# Nanobody design against a DUF2922 domain-containing protein

The target was a DUF2922 domain-containing protein from Bacillales.

Target sequence: MVKVLQLQFKTASDKNYTLSVDAPKDSLTEQEISNAMVAIIDSEVFLVRGEPIATIKGAQIVDRQVTEYLVQA

Starting nanobody, numbered sequentially along the chain: EVQLVESGGGLVQPGGSLTLSCAASGSISRFNTLAWYRQAPGKKRELVAGIAFLGLTSYADSVKGRFTISRDNAKNSVYLQMNSLRAEDTAVYYCAVYDYEYRRGLHWGQGTLVTVSS

All structures and binding effects described here were predicted by computation rather than measured.

## 1. Y100L

Y100L in the binder's CDR3 gave no predicted change in binding. The tyrosine had rested against N35 on a target helix, and the leucine touched both that residue and target V38. Elsewhere, binder L54 and L56 gained contacts while F31 and T33 lost some. The aromatic ring appeared dispensable here, but leucine offered no advantage, so the starting design remained the running best.

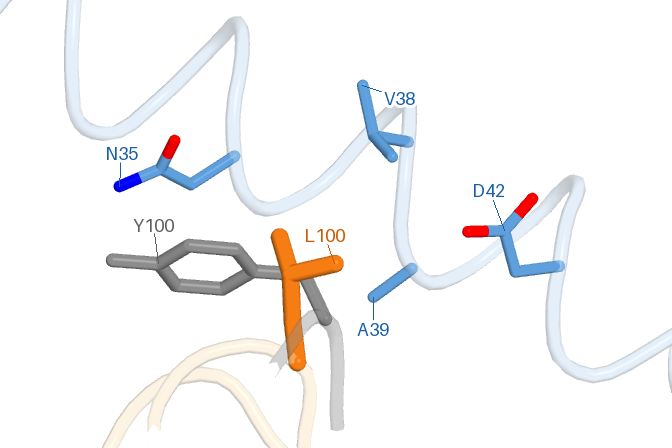
Y100L near target N35, V38, A39 and D42, with the old side chain in gray, the new one in orange and target residues in blue. Here and below, any dashes link polar atoms that lie close in one sampled model; the text follows the consensus of the predictions, so the two can differ.

## 2. S58Y

After S58Y, the modelled interface was plausibly as stable as before. In CDR2, binder S58 had formed a hydrogen bond to the backbone of target V45 and lain against target F46. Tyrosine gave up the bond and spread across target V45, F46 and L47. The wider hydrophobic contact may have offset the lost bond. The replacement was not kept.

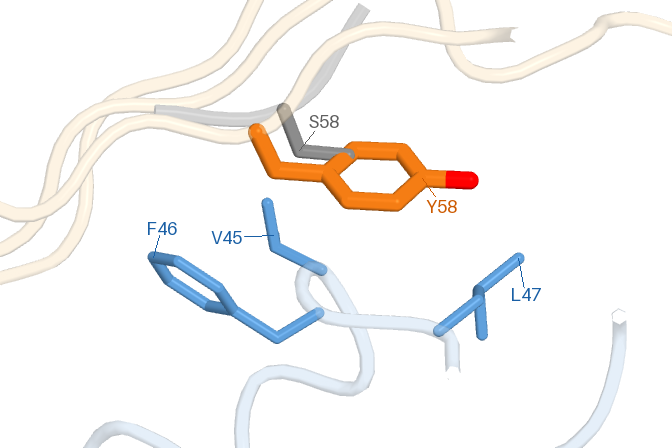
S58Y beside target V45, F46 and L47.

## 3. S58V

With S58V included, the binder was expected to track the running best closely. Valine has no hydroxyl to offer the backbone of target V45, but it made nonpolar contact with that residue and target F46, while other contacts shifted in both directions. This again suggested that the serine's hydrogen bond was not essential. The starting design stayed in place.

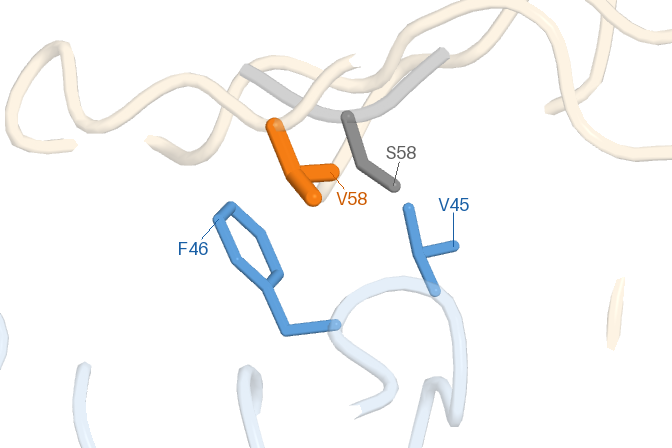
S58V beside target V45 and F46.

## 4. T33V

T33V increased predicted affinity relative to the running best. This CDR1 threonine had touched target S43, V45 and F46, whereas valine sat against target A39, S43 and V45. Binder L56 also reached target V21, and binder F31 left target L28.

Valine is nearly the same shape as threonine, with a methyl in place of the hydroxyl. That hydroxyl had no hydrogen bond to the target, so a fully nonpolar side chain probably suited this largely hydrophobic patch better. T33V was carried forward.

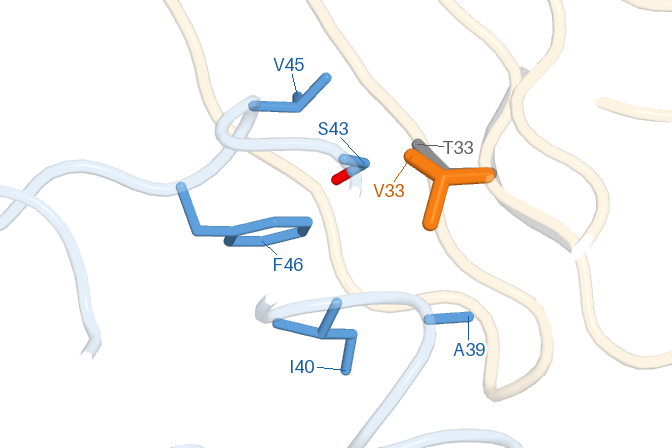
T33V among target A39, I40, S43, V45 and F46.

## 5. S58D

S58D left predicted binding about the same. Aspartate retained the serine's contact with target F46 but lost the hydrogen bond to the backbone of target V45. The position apparently tolerated even a negative charge, without benefiting from it. The running best still carried T33V alone.

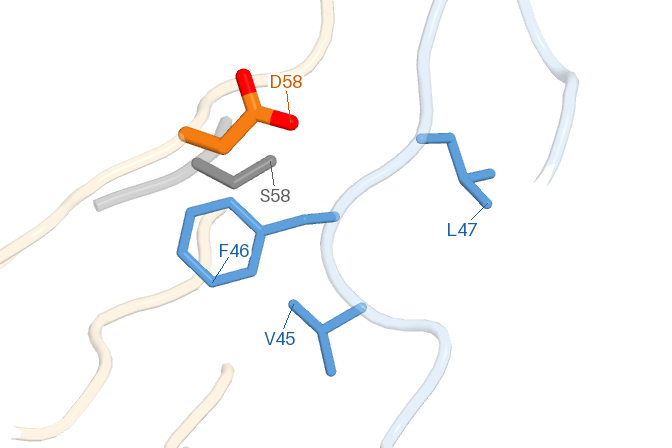
S58D beside target V45, F46 and L47.

## 6. Y98Q

After Y98Q, the computed interface was plausibly less stable. Binder Y98, in CDR3, had lain across target A39, D42 and S43 and formed a hydrogen bond to D42. Glutamine still touched A39 and S43 but no longer engaged D42.

CDR1 changed too. Binder R30 lost its salt bridge to target E32, and binder F31 left target E32 and N35, although binder N32 gained contacts. The tyrosine may therefore have helped seat both loops on the helix. It was retained.

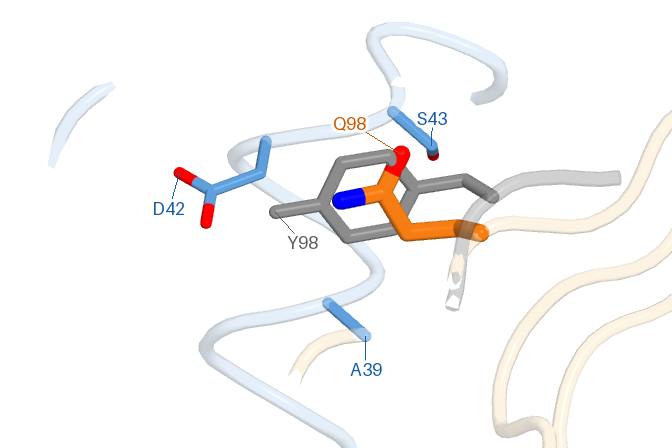
Y98Q against target A39, D42 and S43.

## 7. Y100A

A binder carrying Y100A was predicted to perform much like the running best. Tyrosine had contacted target N35 and V38, whereas alanine only grazed target A39. Binder F31 also lost touch with target N35. Since most of the side chain could be removed with little effect, its contacts probably contributed little. The candidate was set aside.

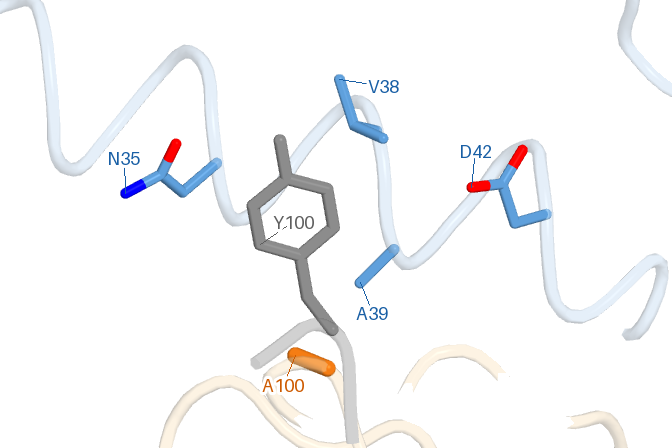
Y100A near target N35, V38, A39 and D42.

## 8. Y100P

Y100P decreased computed affinity relative to the running best. The tyrosine's contacts with target N35 and V38 disappeared, and proline formed no lasting ones of its own. Binder R30 lost its salt bridge to target E32, and binder F31 came away from target E32 and N35.

Because alanine had been tolerated, the missing ring was an unlikely cause. Proline restricts the backbone and lacks an amide hydrogen, so it may have distorted CDR3 and disturbed neighbouring CDR1. It was not adopted.

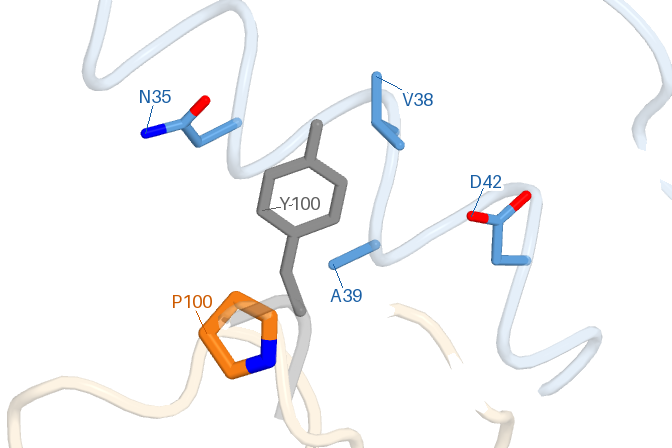
Y100P near target N35, V38, A39 and D42.

## 9. S58F/Y98L

S58F/Y98L gave a far worse predicted binder. Before the change, binder S58 had a hydrogen bond to the backbone of target V45, and binder Y98 had one to target D42. Neither new side chain could form such a bond, but the complex was modelled too uncertainly to assign new contacts.

The earlier single replacements made Y98L the likelier cause, although this candidate did not separate the two. Both were dropped.

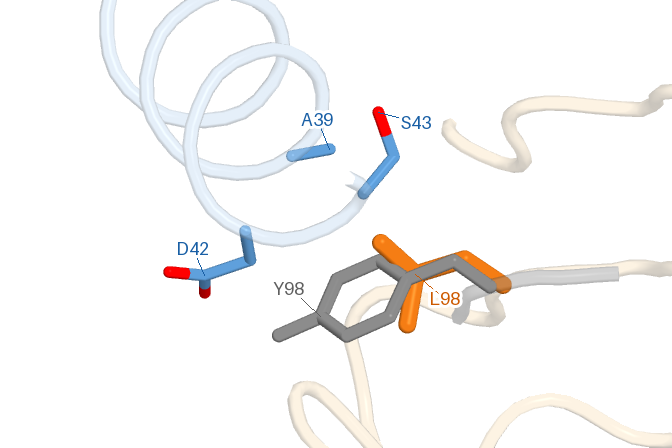
Y98L with target A39, D42 and S43.

## 10. N32D/Y102D

With N32D/Y102D, the predicted interface was plausibly more stable. Neither binder position, 32 in CDR1 or 102 in CDR3, touched the target consistently before or after, so direct contacts did not explain the gain. The aspartates might have altered loop shape or longer-range electrostatics, and neither could be credited alone. Both joined T33V in the running best.

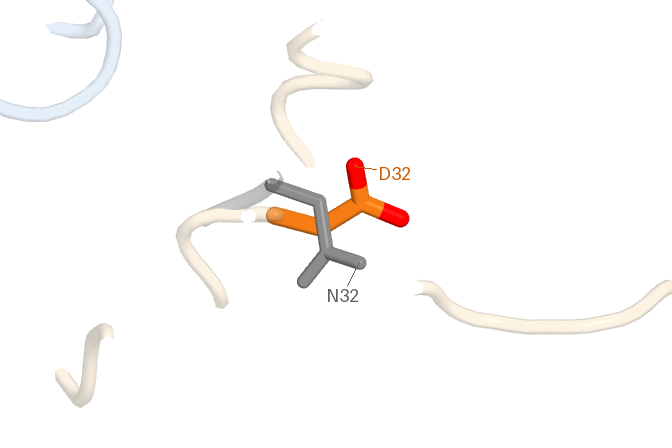
N32D, with no target residue close enough to be drawn.

## 11. L34T

With L34T included, the binder was expected to underperform the running best. This CDR1 leucine had only brushed target V45, and threonine made no persistent contact. So marginal a contact hardly accounted for the result. The leucine may instead have supported the nanobody's own structure next to V33, a role less suited to a smaller, polar residue. L34 was retained.

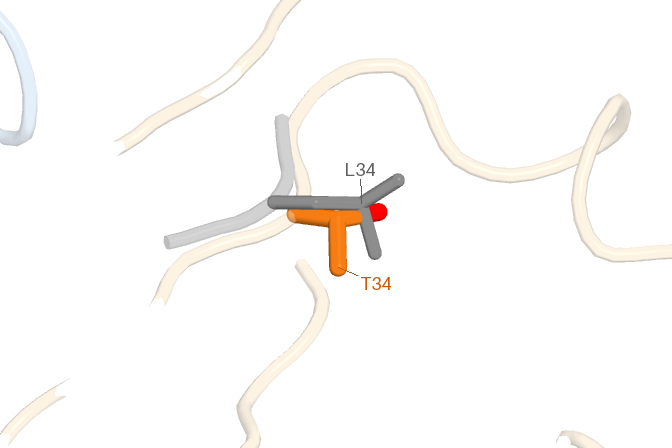
L34T, with no target residue near enough to be shown.

## 12. F31Q

F31Q raised predicted affinity above that of the running best. In that design, the CDR1 phenylalanine had touched only target E32. Glutamine lay along target E32, N35 and A36 and formed a hydrogen bond to N35. Binder R30 also gained a hydrogen bond to the backbone of target S27, and binder F53 reached target E32 and I33, while some contact with target V45 and L47 was lost.

A flexible amide probably matched this polar stretch of helix better than a phenyl ring did. F31Q was carried forward.

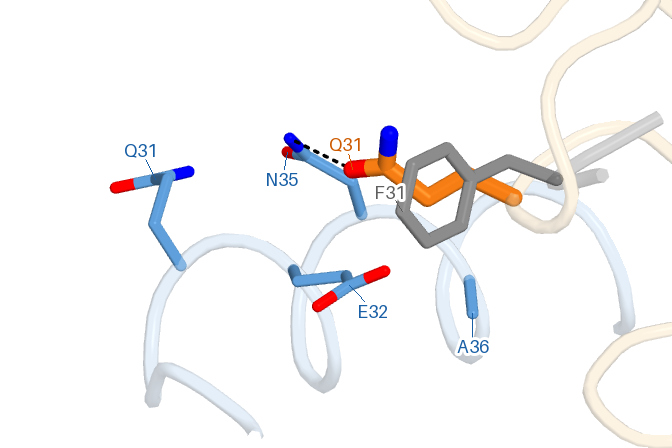
Binder replacement F31Q beside the target's Q31, E32, N35 and A36.

## 13. S58W

S58W produced a worse binder in the predictions. Tryptophan covered target F46 and L47, and the hydrogen bond moved from the backbone of target V45 to that of target L47. Across the interface, binder Q31 lost its bond to target N35 and its contact with target E32, and binder R30 lost its bond to target S27.

Tyrosine, valine and aspartate had been tolerated here in earlier backgrounds. The bulkier indole may have shifted the binder at the expense of CDR1. Serine stayed.

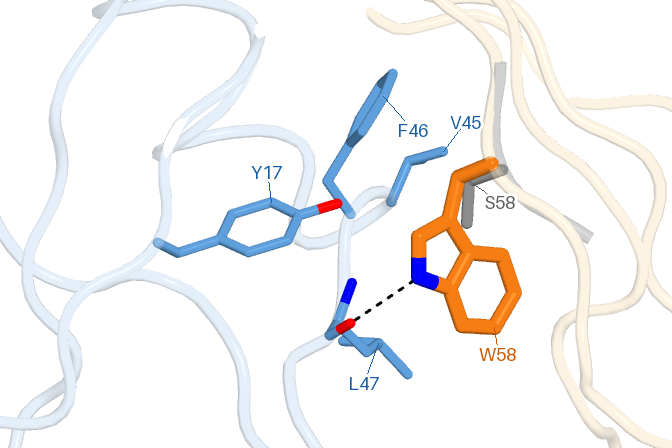
S58W among target Y17, V45, F46 and L47.

## 14. Y98W

After Y98W, the modelled interface was plausibly far less stable. Tryptophan still covered target A39, D42 and S43 but made no hydrogen bond to D42. Despite some added packing elsewhere, binder R30, Q31 and V33 lost interactions with target S27, E32 and I40, respectively.

Together with Y98Q, this suggested that neither polarity nor an aromatic ring was enough. The site seemed to need tyrosine's particular size and hydroxyl placement. The running best was unchanged.

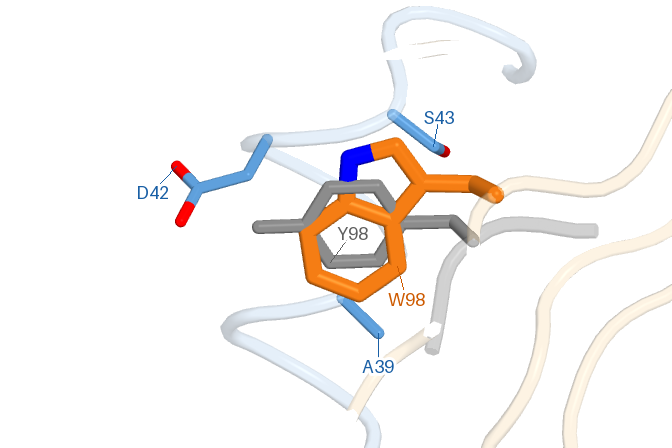
Y98W against target A39, D42 and S43.

## 15. L54E/Y100Q

L54E/Y100Q lowered predicted affinity relative to the running best. In CDR2, leucine had touched target V21 and P24, while glutamate touched target V21, K25 and L28 and bonded to the K25 backbone. Binder Q100 kept the tyrosine's contact with target N35 and added a hydrogen bond to it. Binder R30 lost its bond to target S27.

Placing a charge beside nonpolar residues may have cost more than the new bonds returned. The tolerance of position 100 for leucine and alanine pointed toward L54E, but neither replacement was tested alone. Neither was kept.

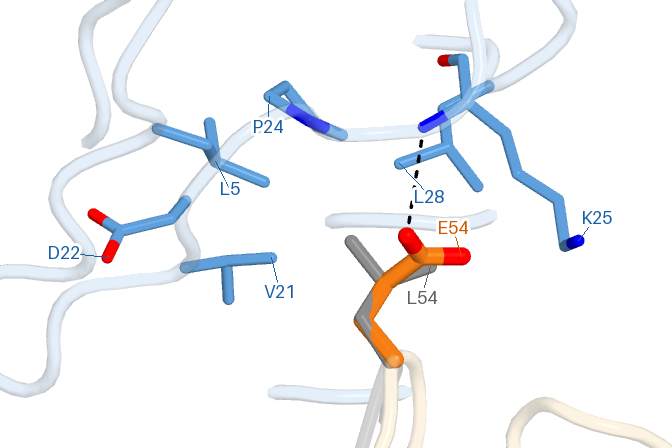
L54E among target L5, V21, D22, P24, K25 and L28.

## 16. Q31F/L56I

Carrying Q31F/L56I, the binder was predicted to fall far short of the running best. The restored phenylalanine touched target E32 and N35 but lacked glutamine's hydrogen bond to N35 and its contact with target A36. In CDR2, isoleucine met target L19, V21 and F46, just as leucine had. Binder R30, V33 and F53 also lost interactions.

Undoing the favorable F31Q probably explained some of the drop. Isoleucine's different branching might have added to it, though its share was unknown. The candidate was discarded.

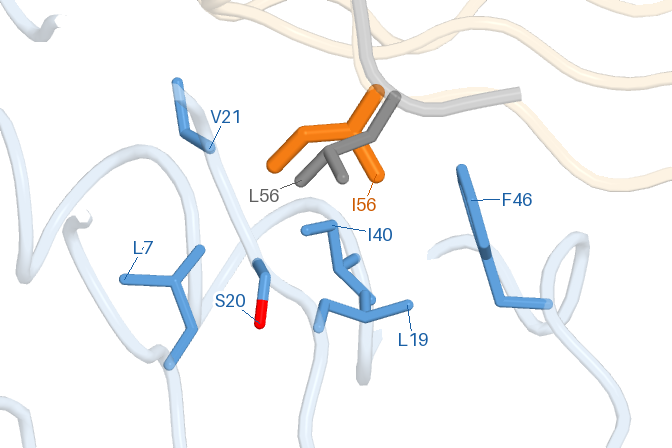
L56I among target L7, L19, S20, V21, I40 and F46.

## 17. Y100I

Y100I brought essentially no change in predicted binding. Tyrosine had touched only target N35, and isoleucine extended this to target V38 and A39. Meanwhile, binder R30 lost its bond to target S27, and binder F53 left target I33. As with leucine, more nonpolar contact here yielded no net benefit, and the replacement was not kept.

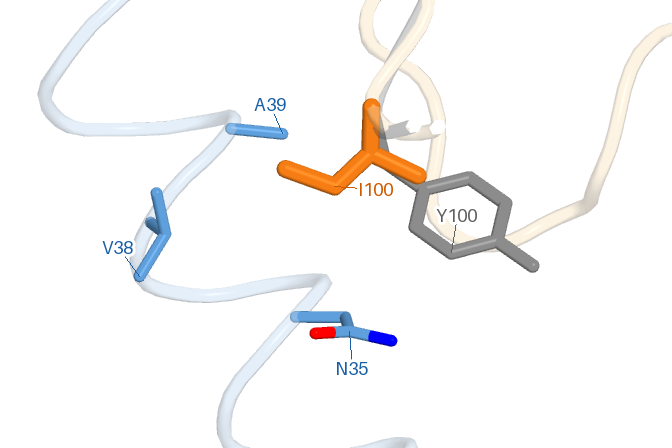
Y100I near target N35, V38 and A39.

## The final design

The best design overall was candidate 12, which carried F31Q/N32D/T33V/Y102D. It was predicted to bind far better than the starting nanobody, and its interface was modelled with moderate confidence.

Final sequence: EVQLVESGGGLVQPGGSLTLSCAASGSISRQDVLAWYRQAPGKKRELVAGIAFLGLTSYADSVKGRFTISRDNAKNSVYLQMNSLRAEDTAVYYCAVYDYEDRRGLHWGQGTLVTVSS

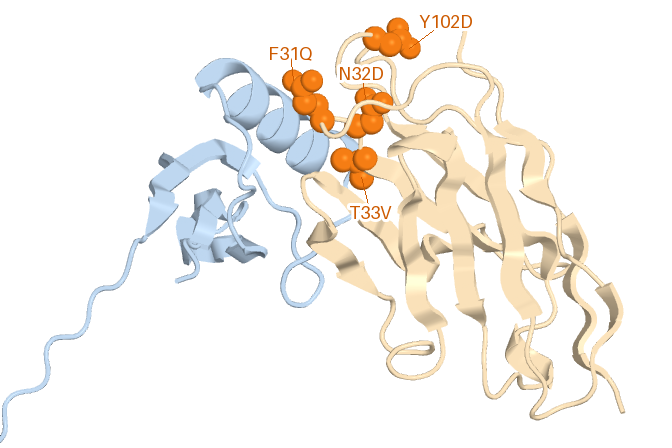
The whole final complex, with the target in pale blue, the binder in pale orange and side chains that differ from the start as orange spheres.

## What the target wanted from a binder

Along the target helix, the predictions favored tyrosine at binder position 98, bonded to target D42, and glutamine at 31, bonded to target N35. At binder position 33 they favored a small nonpolar valine against target A39, I40, S43 and V45. Aspartates at binder positions 32 and 102 helped as a pair, without steady target contact.

The final model also placed hydrophobic binder residues A52, F53, L54 and L56 over a surface including target L19, V21, L28, I33, I40 and F46. Binder R30 formed salt bridges with target D26 and E32. None of these binder residues was varied alone, so their importance was inferred mainly from their contacts.

Binder positions 58 and 100 accepted varied side chains without gain, but the predictions disfavored tryptophan at 58 and proline at 100. They also argued against replacing Y98, putting threonine at 34 and, less certainly, putting a negative charge at 54. Extra contacts at one position did not reliably improve predicted binding, and several of the poorer candidates had loosened CDR1's hold on the target.